Study questions: a minibinder against an Acidobacteriaceae GNAT family acetyltransferase

Target, Acetyltransferase (GNAT) family protein from Acidobacteriaceae (possibly one domain of it): MTADNRPSLLSVRPLTIEDAEAVVSLSTQLGYPSDAETMRGRIHQLAKSRDRIAFVAVFENAVVGWADASIERHLQSPEVVELGGLVVQEGHRGLGIGRRLCEAVEEWALQQQIPRVRVRSQIKRQDAHRFYLRDGYVHIKTSEVFEKRLD
Binder, starting design, a 90-residue minibinder: MSEEEIKAYFREVLEIVRNVEKLVPPDDKLVLELRRKVRKAAKKLLLEEALKEVEKFIKTEEFKEYNAAVRYNAKQMKKALKEAIEKASQ

The two are predicted to dock like this:
């Protein structure tokens, strides 16, 4: 029997404030430390938005991944849904969690009648590029990021 | 479609309702009414009644003002109920 004959144990749903500690724990294990109070504030702000959403993947009652997305609006181009972050707990790879999280973002995009999803967030390894290409993404461009602090 | 399969669809839908409640103020009248009506339909295993109430919720003017998570969840309830009804008609 393969791991894929148990798909009913995996679900994806929008993130809620009650997920804050699980998200912090997962992100800390992956090298992106934060604290629960900061994360609750971020989730609170997200929960006010019609243009931003986040999803959690739940496997056997544990949060094992998350993704966030937003609608990008530009004067000169059509709207696109941008996948911001995609995180899957290392011990749970090969269970289709990343694909399921991407599918939720895609479903959300279609509900907005936006027929494109784009990703620009850095993925740490070549495995992420292979994942997106396998999942049907096409590389379209490379961009540099410039930042100016205003404090 | 078996009674147990119908109950499984309703467990999914009711879990989504609980998640919607976490995303709105606790006294949101439209969400409280949705919960009441869907729970009533679920006790009677009435898929079409539940779908009608979810569609009614989605069609309100207030629906346009809910956050993305509430709106997504409502549409997922609609999708699940439609799938159940279509499966039951086979």
């Amino acid at each position: 029997m393969t791991a894929d004959n148990r798909p009913s144990l995996l679900s994806v749903r929008p993130l809620t404030i009650e997920d804050a500690e699980a998200v912090v724990s997962l992100s800390t294990q992956l090298g992106y430390p934060s604290d629960a109070e900061t994360m609750r504030g971020r989730i609170h702000q997200l929960a006010k938005s019609r243009d931003r959403i986040a999803f959690v993947a739940v496997f056997e009652n544990a949060v094992v991944g998350w993704a966030d997305a937003s609608i990008e609006r530009h004067l000169q181009s059509p709207e696109v849904v941008e996948l911001g972050g995609l995180v899957v707990q290392e011990g749970h790879r090969g269970l289709g969690i990343g694909r399921r999280l991407c599918e939720a973002v895609e479903e959300w995009a279609l509900q907005q009648q936006i027929p494109r999803v784009r990703v620009r967030s850095q993925i740490k390894r070549q495995d992420a590029h292979r994942f997106y290409l396998r999942d049907g993404y096409v590389h379209i461009k490379t961009s540099e990021v410039f930042e100016k602090r205003l404090d | 479609m078996s009674e147990e399969e119908i109950k499984a669809y309703f467990r999914e839908v009711l879990e989504i309702v609980r998640n919607v409640e976490k995303l709105v103020p606790p006294d949101d009248k439209l969400v409280l009414e949705l919960r009441r009506k869907v729970r009533k339909a679920a006790k009677k295993l009435l898929l079409e009644e539940a779908l009608k109430e979810v569609e009614k919720f989605i069609k309100t003017e207030e629906f346009k003002e809910y956050n993305a998570a509430v709106r997504y969840n409502a549409k997922q309830m609609k999708k699940a109920l439609k799938e159940a009804i279509e499966k039951a008609s086979q």

Every structure and every verdict on binding below is computed, a prediction drawn from a modelled interface and not a laboratory measurement.

1. How should the K22L, E55K, E65D variant be ranked against the starting design, the best design so far, in predicted binding?
Prediction: Far below it, so the starting design stays. Binder K22, on helix 1, lies against target T16 and E18 and forms a salt bridge with E18. Binder E65, on helix 4, pairs with target R50, while E55 on helix 3 has no steady contact. The variant has no reliably modelled placement on the target. L22 cannot pair with an acid, which probably hurts; D65 keeps its charge on a shorter side chain. The three edits are not separated.

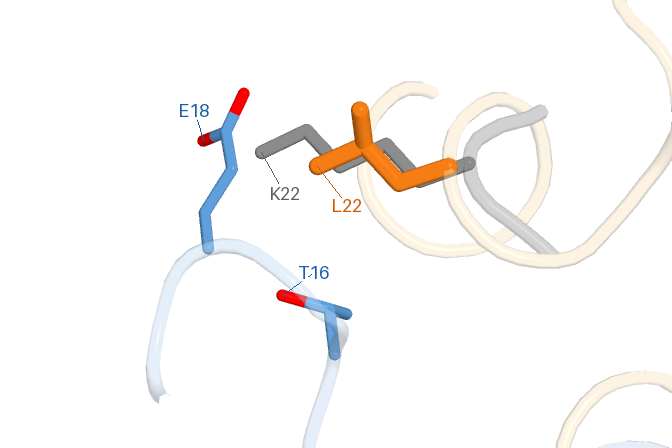
Close-up of K22L with target residues T16 and E18; the old side chain is gray, the new one orange and the target's residues blue. The close-ups each come from a single predicted structure, whose polar contacts are dashed; the text follows the consensus of the predictions, so the two can differ.

2. Categorise A68F, Y72L, Q76Y, all on binder helix 5: affinity-enhancing, affinity-reducing or affinity-neutral?
Prediction: Strongly affinity-reducing, so the starting design remains the best design so far. A68 shares a backbone hydrogen bond with target S49 and sits against R50, I53 and W108. Y72 covers P14, I53, F55, E107, W108 and Q111, and Q76 hydrogen-bonds to Q111. No trustworthy pose survives the edits. A likely factor is size: F68 puts a large ring where a small side chain fitted. The loss of the ring at 72 may also matter.

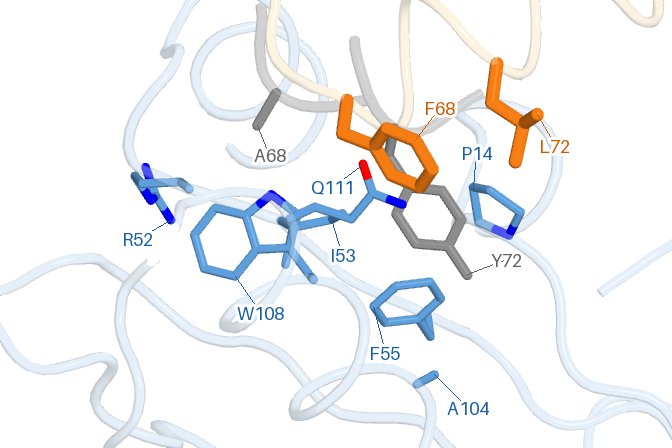
Close-up of A68F and Y72L with target residues P14, R52, I53, F55, A104, W108 and Q111.

3. What is the expected binding outcome of Y72F, K75F, Q76R, again on helix 5, relative to the best design so far?
Prediction: Likely improved, so all three edits are carried forward. F72 keeps every target contact of Y72, and F75 still rests on target Q111, as K75 did. R76 gives up the hydrogen bond of Q76 to Q111 but touches M1, hydrogen-bonds to the backbone of V12 and forms a salt bridge with E107. Binder K79 loses its own salt bridge with E107. The positive charge of R76 plausibly suits acidic E107, though the gain belongs to the set.

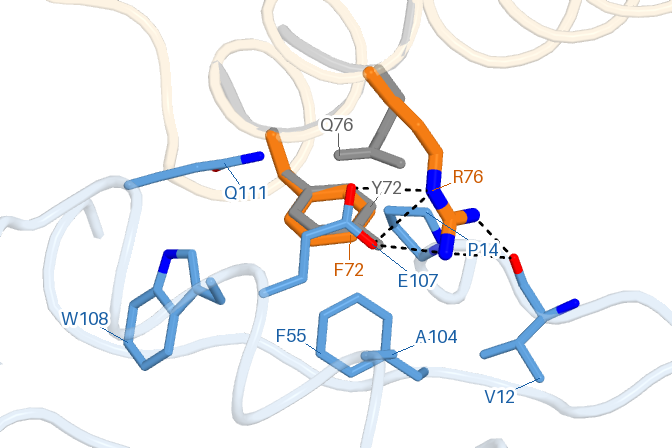
Close-up of Y72F and Q76R with target residues V12, P14, F55, A104, E107, W108 and Q111.

4. How should the I16R, N67K, A69V variant be ranked against the best design so far in predicted binding?
Prediction: Far below it, so none of these edits is kept. N67, in the loop before helix 5, hydrogen-bonds to the backbone of target A47 and sits on that residue; K67 rests on K48 instead. Position 69 still meets P14, and position 16 on helix 1 has no steady contact before or after. The whole pose shifts, and K22 loses T16 and E18, although R71 gains a hydrogen bond to Q112 and R76 still lies on E107. Placing K67 beside another lysine is probably unfavourable, since like charges repel.

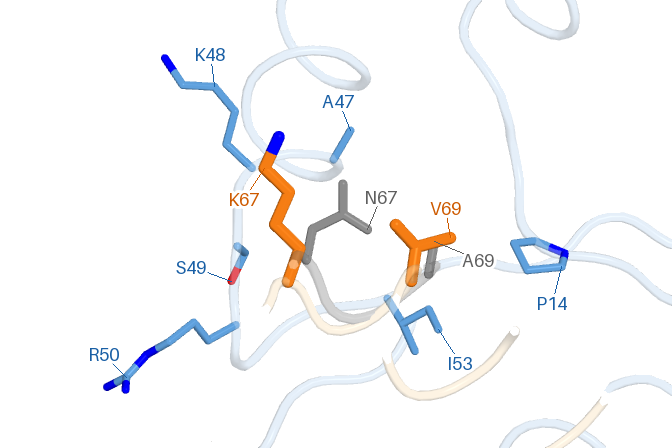
Close-up of N67K and A69V with target residues P14, A47, K48, S49, R50 and I53.

5. Categorise K22M, F72Y, R76F: affinity-enhancing, affinity-reducing or affinity-neutral?
Prediction: Strongly affinity-reducing, and the best design so far is unchanged. M22 and F76 both replace positive side chains that pair with target acids, K22 with E18 and R76 with E107. Y72 restores the starting residue at a position touching P14, I53, F55, E107, W108 and Q111. The model cannot settle the variant on the target. Losing two charges that face acids is the likeliest reason, but the edits were not tested apart.

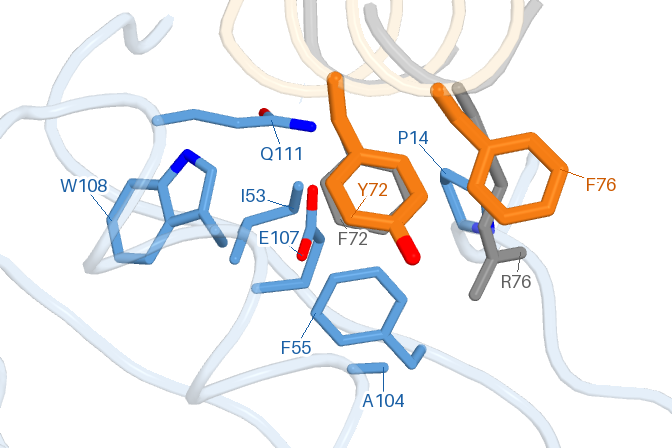
Close-up of F72Y and R76F with target residues P14, I53, F55, A104, E107, W108 and Q111.

6. What is the expected binding outcome of E12I, K64R, F72W relative to the best design so far?
Prediction: Likely much impaired, so the variant is dropped. Before the edits, E12 on helix 1 lies against target M1, K64 on helix 4 only grazes R50, and F72 fills its place among P14, I53, F55, E107, W108 and Q111. Afterwards no dependable interface is modelled. W72 is still aromatic but bulkier than phenylalanine, so crowding is a possible cause; E12I and K64R cannot be ruled out.

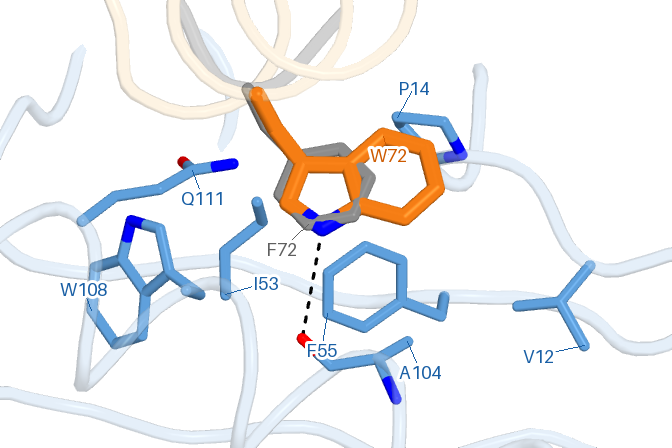
Close-up of F72W with target residues V12, P14, I53, F55, A104, W108 and Q111.

7. How should the N19I, K22T, K79V variant be ranked against the best design so far in predicted binding?
Prediction: Far below it, and nothing carries over. On helix 1, N19 has a faint contact with target R13, and K22 holds T16 and E18. On helix 5, K79 only brushes M1. The variant's placement is not credible in the model. T22 is polar but uncharged, so it cannot replace the salt bridge with E18, which is a probable contributor alongside two untested partners.

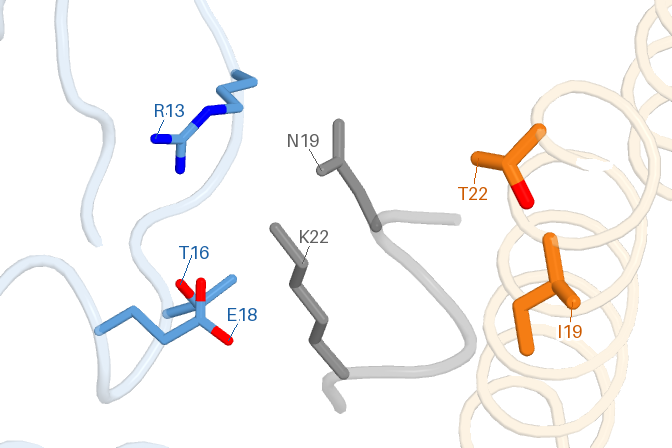
Close-up of K22T and N19I, the variant laid onto the earlier design's pose, with target residues R13, T16 and E18.

8. Categorise Y9F, N73Y, F75W: affinity-enhancing, affinity-reducing or affinity-neutral?
Prediction: Affinity-reducing, plainly but not drastically, so the best design so far stands. F9, on helix 1, gains a contact with target M1. On helix 5, Y73 still meets P14 and W75 still meets Q111. Elsewhere, K22 loses T16, E18 and its salt bridge. That lost charge pairing fits the poorer ranking, but the contacts do not show which edit causes it.

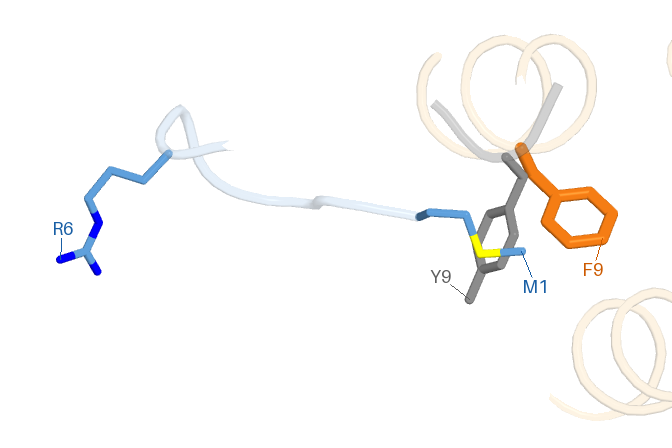
Close-up of Y9F with target residues M1 and R6.

9. What is the expected binding outcome of E12I, E65S, A69Y relative to the best design so far?
Prediction: Likely much impaired, so the edits are discarded. E12 sits on target M1, E65 just reaches R50, and A69 on helix 5 lies against P14. With all three changed, the modelled complex loses its definition. Y69 is far larger than alanine and may not fit where A69 does; S65 also removes a negative charge near R50. Their shares are unknown.

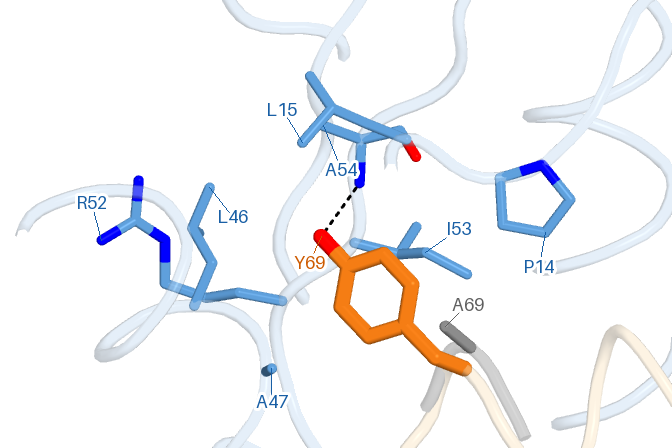
Close-up of A69Y with target residues P14, L15, L46, A47, R52, I53 and A54.

10. How should the K64I, F72N, N73A variant be ranked against the best design so far in predicted binding?
Prediction: Far below it, with no change to the best design so far. F72 touches P14, I53, F55, E107, W108 and Q111 on the target, its neighbour N73 touches P14, and K64 has a marginal contact with R50. None of this can be confirmed in the variant, whose pose is uncertain. N72 is small and polar, a poor substitute for a ring beside I53, F55 and W108, which probably weighs on the result.

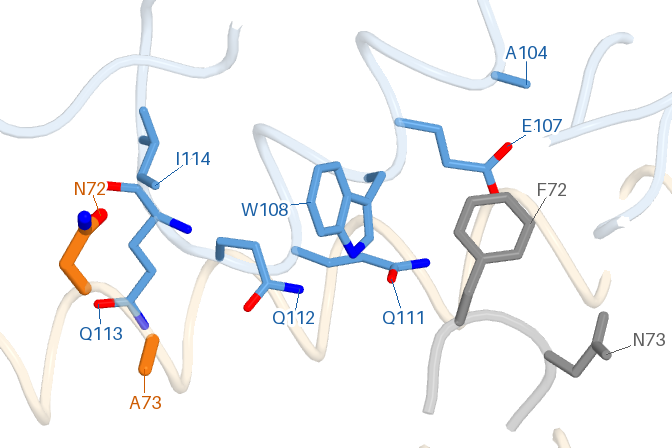
Close-up of F72N and N73A, the variant laid onto the earlier design's pose, with target residues A104, E107, W108, Q111, Q112, Q113 and I114.

11. Categorise K64L, E65G, F72I: affinity-enhancing, affinity-reducing or affinity-neutral?
Prediction: Strongly affinity-reducing, so the best design so far is retained. K64 and E65, neighbours on helix 4, each make slight contact with target R50, and F72 covers the broad patch around I53, F55 and W108. The variant is left without a convincing interface. I72 is greasy but not aromatic, so hydrophobicity alone may not be enough here. Glycine at 65 can also loosen a helix, and the two effects are not separated.

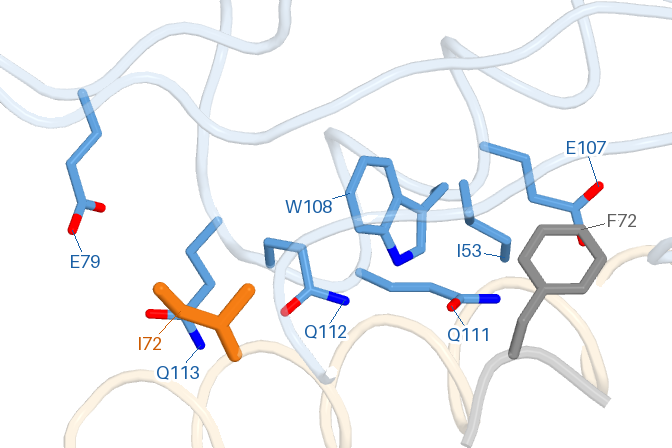
Close-up of F72I, the variant laid onto the earlier design's pose, with target residues I53, E79, E107, W108, Q111, Q112 and Q113.

12. What is the expected binding outcome of E12L, A69V, K79E relative to the best design so far?
Prediction: Likely much impaired, so no edit is adopted. E12 rests on target M1, A69 on P14, and K79 lightly touches M1. After the edits the model offers no firm docking. E79 reverses a positive charge in a region that includes acidic E107, so repulsion is a reasonable suspicion; the extra bulk of V69 is another.

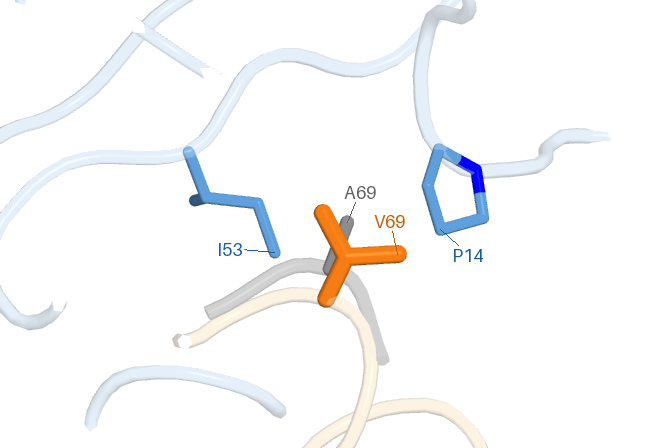
Close-up of A69V with target residues P14 and I53.

13. How should the L23V, A69G, K79P variant be ranked against the best design so far in predicted binding?
Prediction: Far below it, and the design carried forward is the same. L23 on helix 1 packs against target T16, A69 against P14, and K79 scarcely meets M1. The variant cannot be placed with confidence. Proline commonly disrupts helices, and K79 lies in helix 5, which carries much of the interface, so P79 is a strong suspect, though not an isolated one.

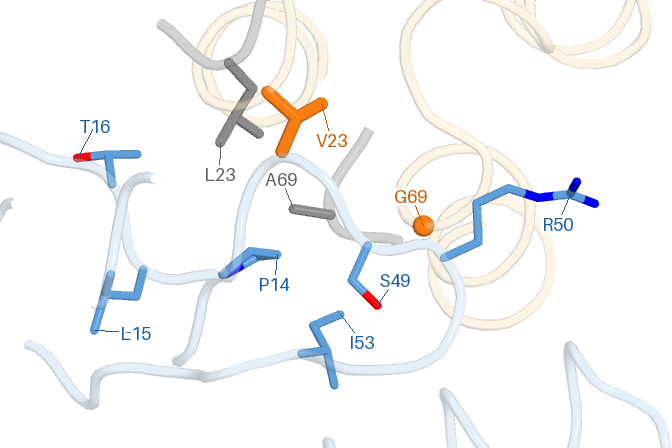
Close-up of L23V and A69G, the variant laid onto the earlier design's pose, with target residues P14, L15, T16, S49, R50 and I53.

14. Categorise A8V, N19I, F72L: affinity-enhancing, affinity-reducing or affinity-neutral?
Prediction: Strongly affinity-reducing, so the best design so far holds. A8 on helix 1 has no steady target contact, N19 is only lightly against R13, and F72 spans P14, I53, F55, E107, W108 and Q111. The modelled binding arrangement becomes unreliable. L72 keeps the hydrophobic character but not the ring, a probable cost, while I19 gives up a polar group.

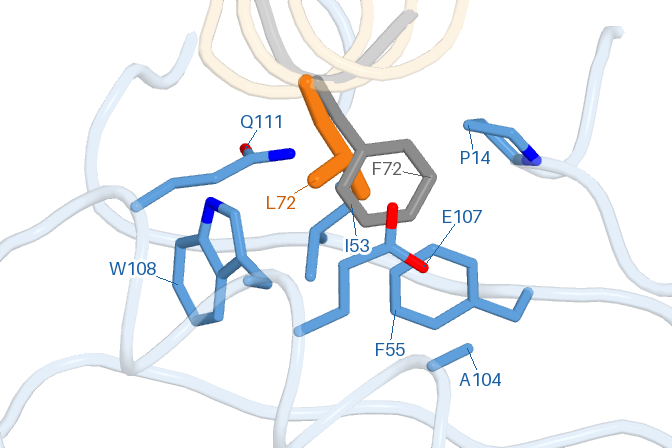
Close-up of F72L, the variant laid onto the earlier design's pose, with target residues P14, I53, F55, A104, E107, W108 and Q111.

15. What is the expected binding outcome of Y9H, E12L, F72Q relative to the best design so far?
Prediction: Likely much impaired, so the variant is set aside. Y9 has no steady contact, E12 lies on target M1, and F72 occupies its large contact patch. The variant yields no interface worth trusting. Q72 is polar and lacks a ring, which probably suits I53, F55 and W108 badly; the two helix 1 edits leave some doubt.

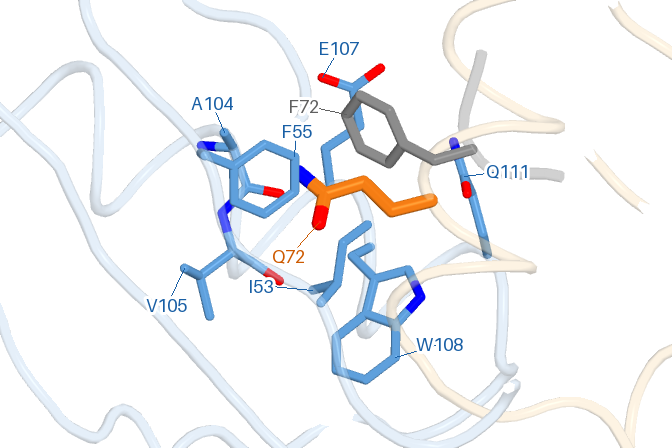
Close-up of F72Q, the variant laid onto the earlier design's pose, with target residues I53, F55, A104, V105, E107, W108 and Q111.

16. How should the E65S, Y66D, A68E variant be ranked against the best design so far in predicted binding?
Prediction: Far below it, so all three edits are rejected. E65 and the loop residue Y66 make only glancing contact with target R50. A68 matters more, with its backbone hydrogen bond to S49 and its contacts with R50, I53 and W108. The variant's pose is not resolved. E68 could in principle attract R50, but it is larger and charged beside I53 and W108, which may outweigh that.

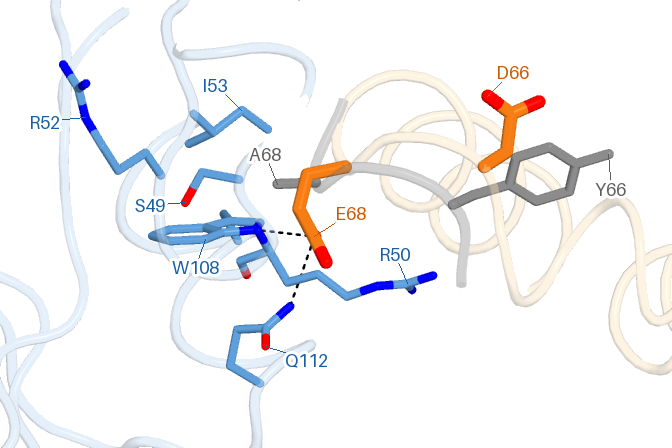
Close-up of A68E and Y66D with target residues S49, R50, R52, I53, W108 and Q112.

17. Categorise E12Y, A69G, R76F: affinity-enhancing, affinity-reducing or affinity-neutral?
Prediction: Strongly affinity-reducing, leaving the best design so far in place. E12 rests on target M1 and A69 on P14, while R76 touches M1, hydrogen-bonds to the backbone of V12 and pairs with E107. No secure pose is found for the variant. F76 can make neither the salt bridge nor that hydrogen bond, a plausible part of the loss, shared to an unknown degree with the other edits.

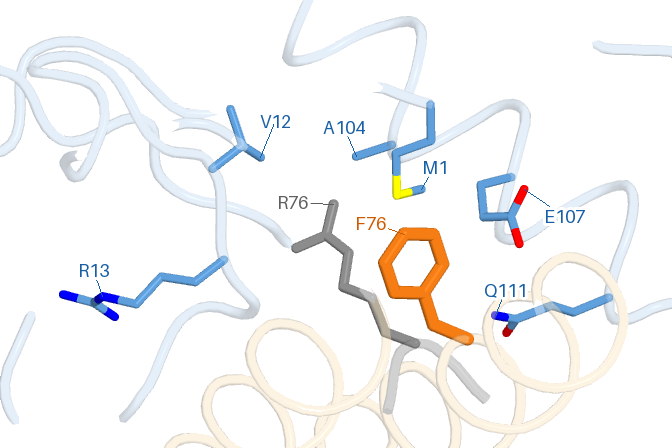
Close-up of R76F with target residues M1, V12, R13, A104, E107 and Q111.

18. What is the expected binding outcome of K44E, N73S, R76M relative to the best design so far?
Prediction: Likely improved, so these edits are carried forward. K44, on helix 2, has no steady contact before or after. S73 meets target P14 more lightly than N73 did. M76 gives up M1, the V12 hydrogen bond and the salt bridge but still rests on E107, and binder K79 regains its salt bridge with E107. One positive charge near E107 may therefore suffice, with K79 supplying it. The contacts do not say how much each edit contributes.

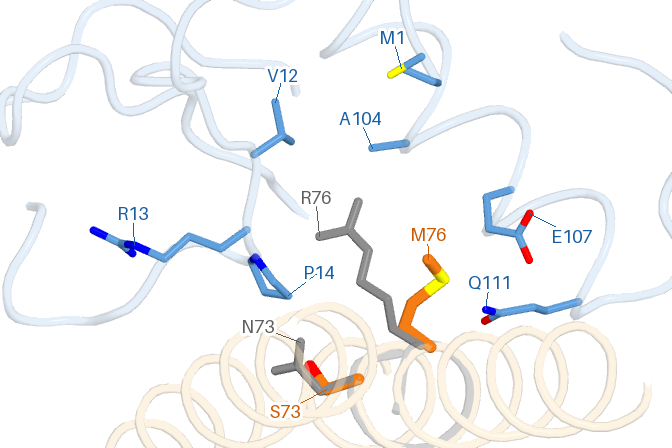
Close-up of R76M and N73S with target residues M1, V12, R13, P14, A104, E107 and Q111.

The overall best is this last variant, predicted to bind far better than the starting design, from which it differs by K44E, Y72F, N73S, K75F and Q76M.
Final design: MSEEEIKAYFREVLEIVRNVEKLVPPDDKLVLELRRKVRKAAKELLLEEALKEVEKFIKTEEFKEYNAAVRFSAFMMKKALKEAIEKASQ

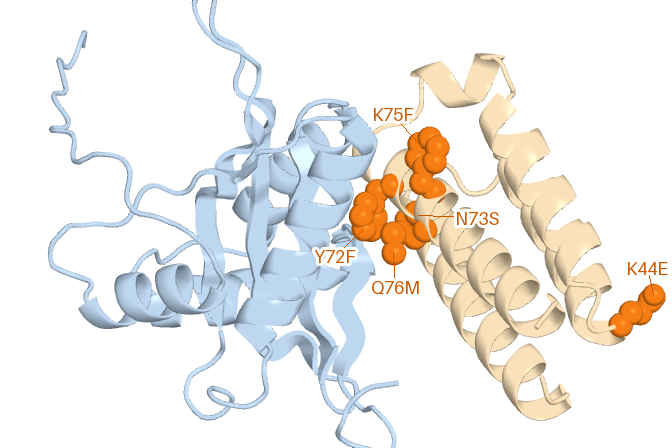
The whole final complex, with the target pale blue, the binder pale orange and the side chains that differ from the start shown as orange spheres.

What this target wants from a binder

The predictions favor an aromatic residue at binder position 72, set against target P14, I53, F55, E107, W108 and Q111. Phenylalanine is in both improved variants; tyrosine serves in the starting design but appears in a failed combination later. Leucine, isoleucine, asparagine, glutamine and tryptophan all fall in poorly ranked sets. Position 75 accepts phenylalanine on Q111, while tryptophan occurs only in a worse variant.

Small residues look best at 68 and 69. Alanine is kept at both, and every set that changes either one ranks far worse, including those with glycine at 69. N67 is worth keeping for its hydrogen bond to the backbone of A47.

Charge should answer charge. Lysine at 22 faces E18, and each set replacing it with an uncharged residue ranks far worse. Lysine at 79 can pair with E107, and its replacements fare no better. Position 76 is more forgiving: glutamine, arginine and methionine all appear in workable designs, whereas the aromatic residues tried there do not. At 73, serine is tolerated.

What to avoid, then, is bulk or charge at 68, lost charge at 22, and a non-aromatic side chain at 72. Because edits always came in threes, these are leanings, not isolated effects, and whether any of these designs really binds remains unknown.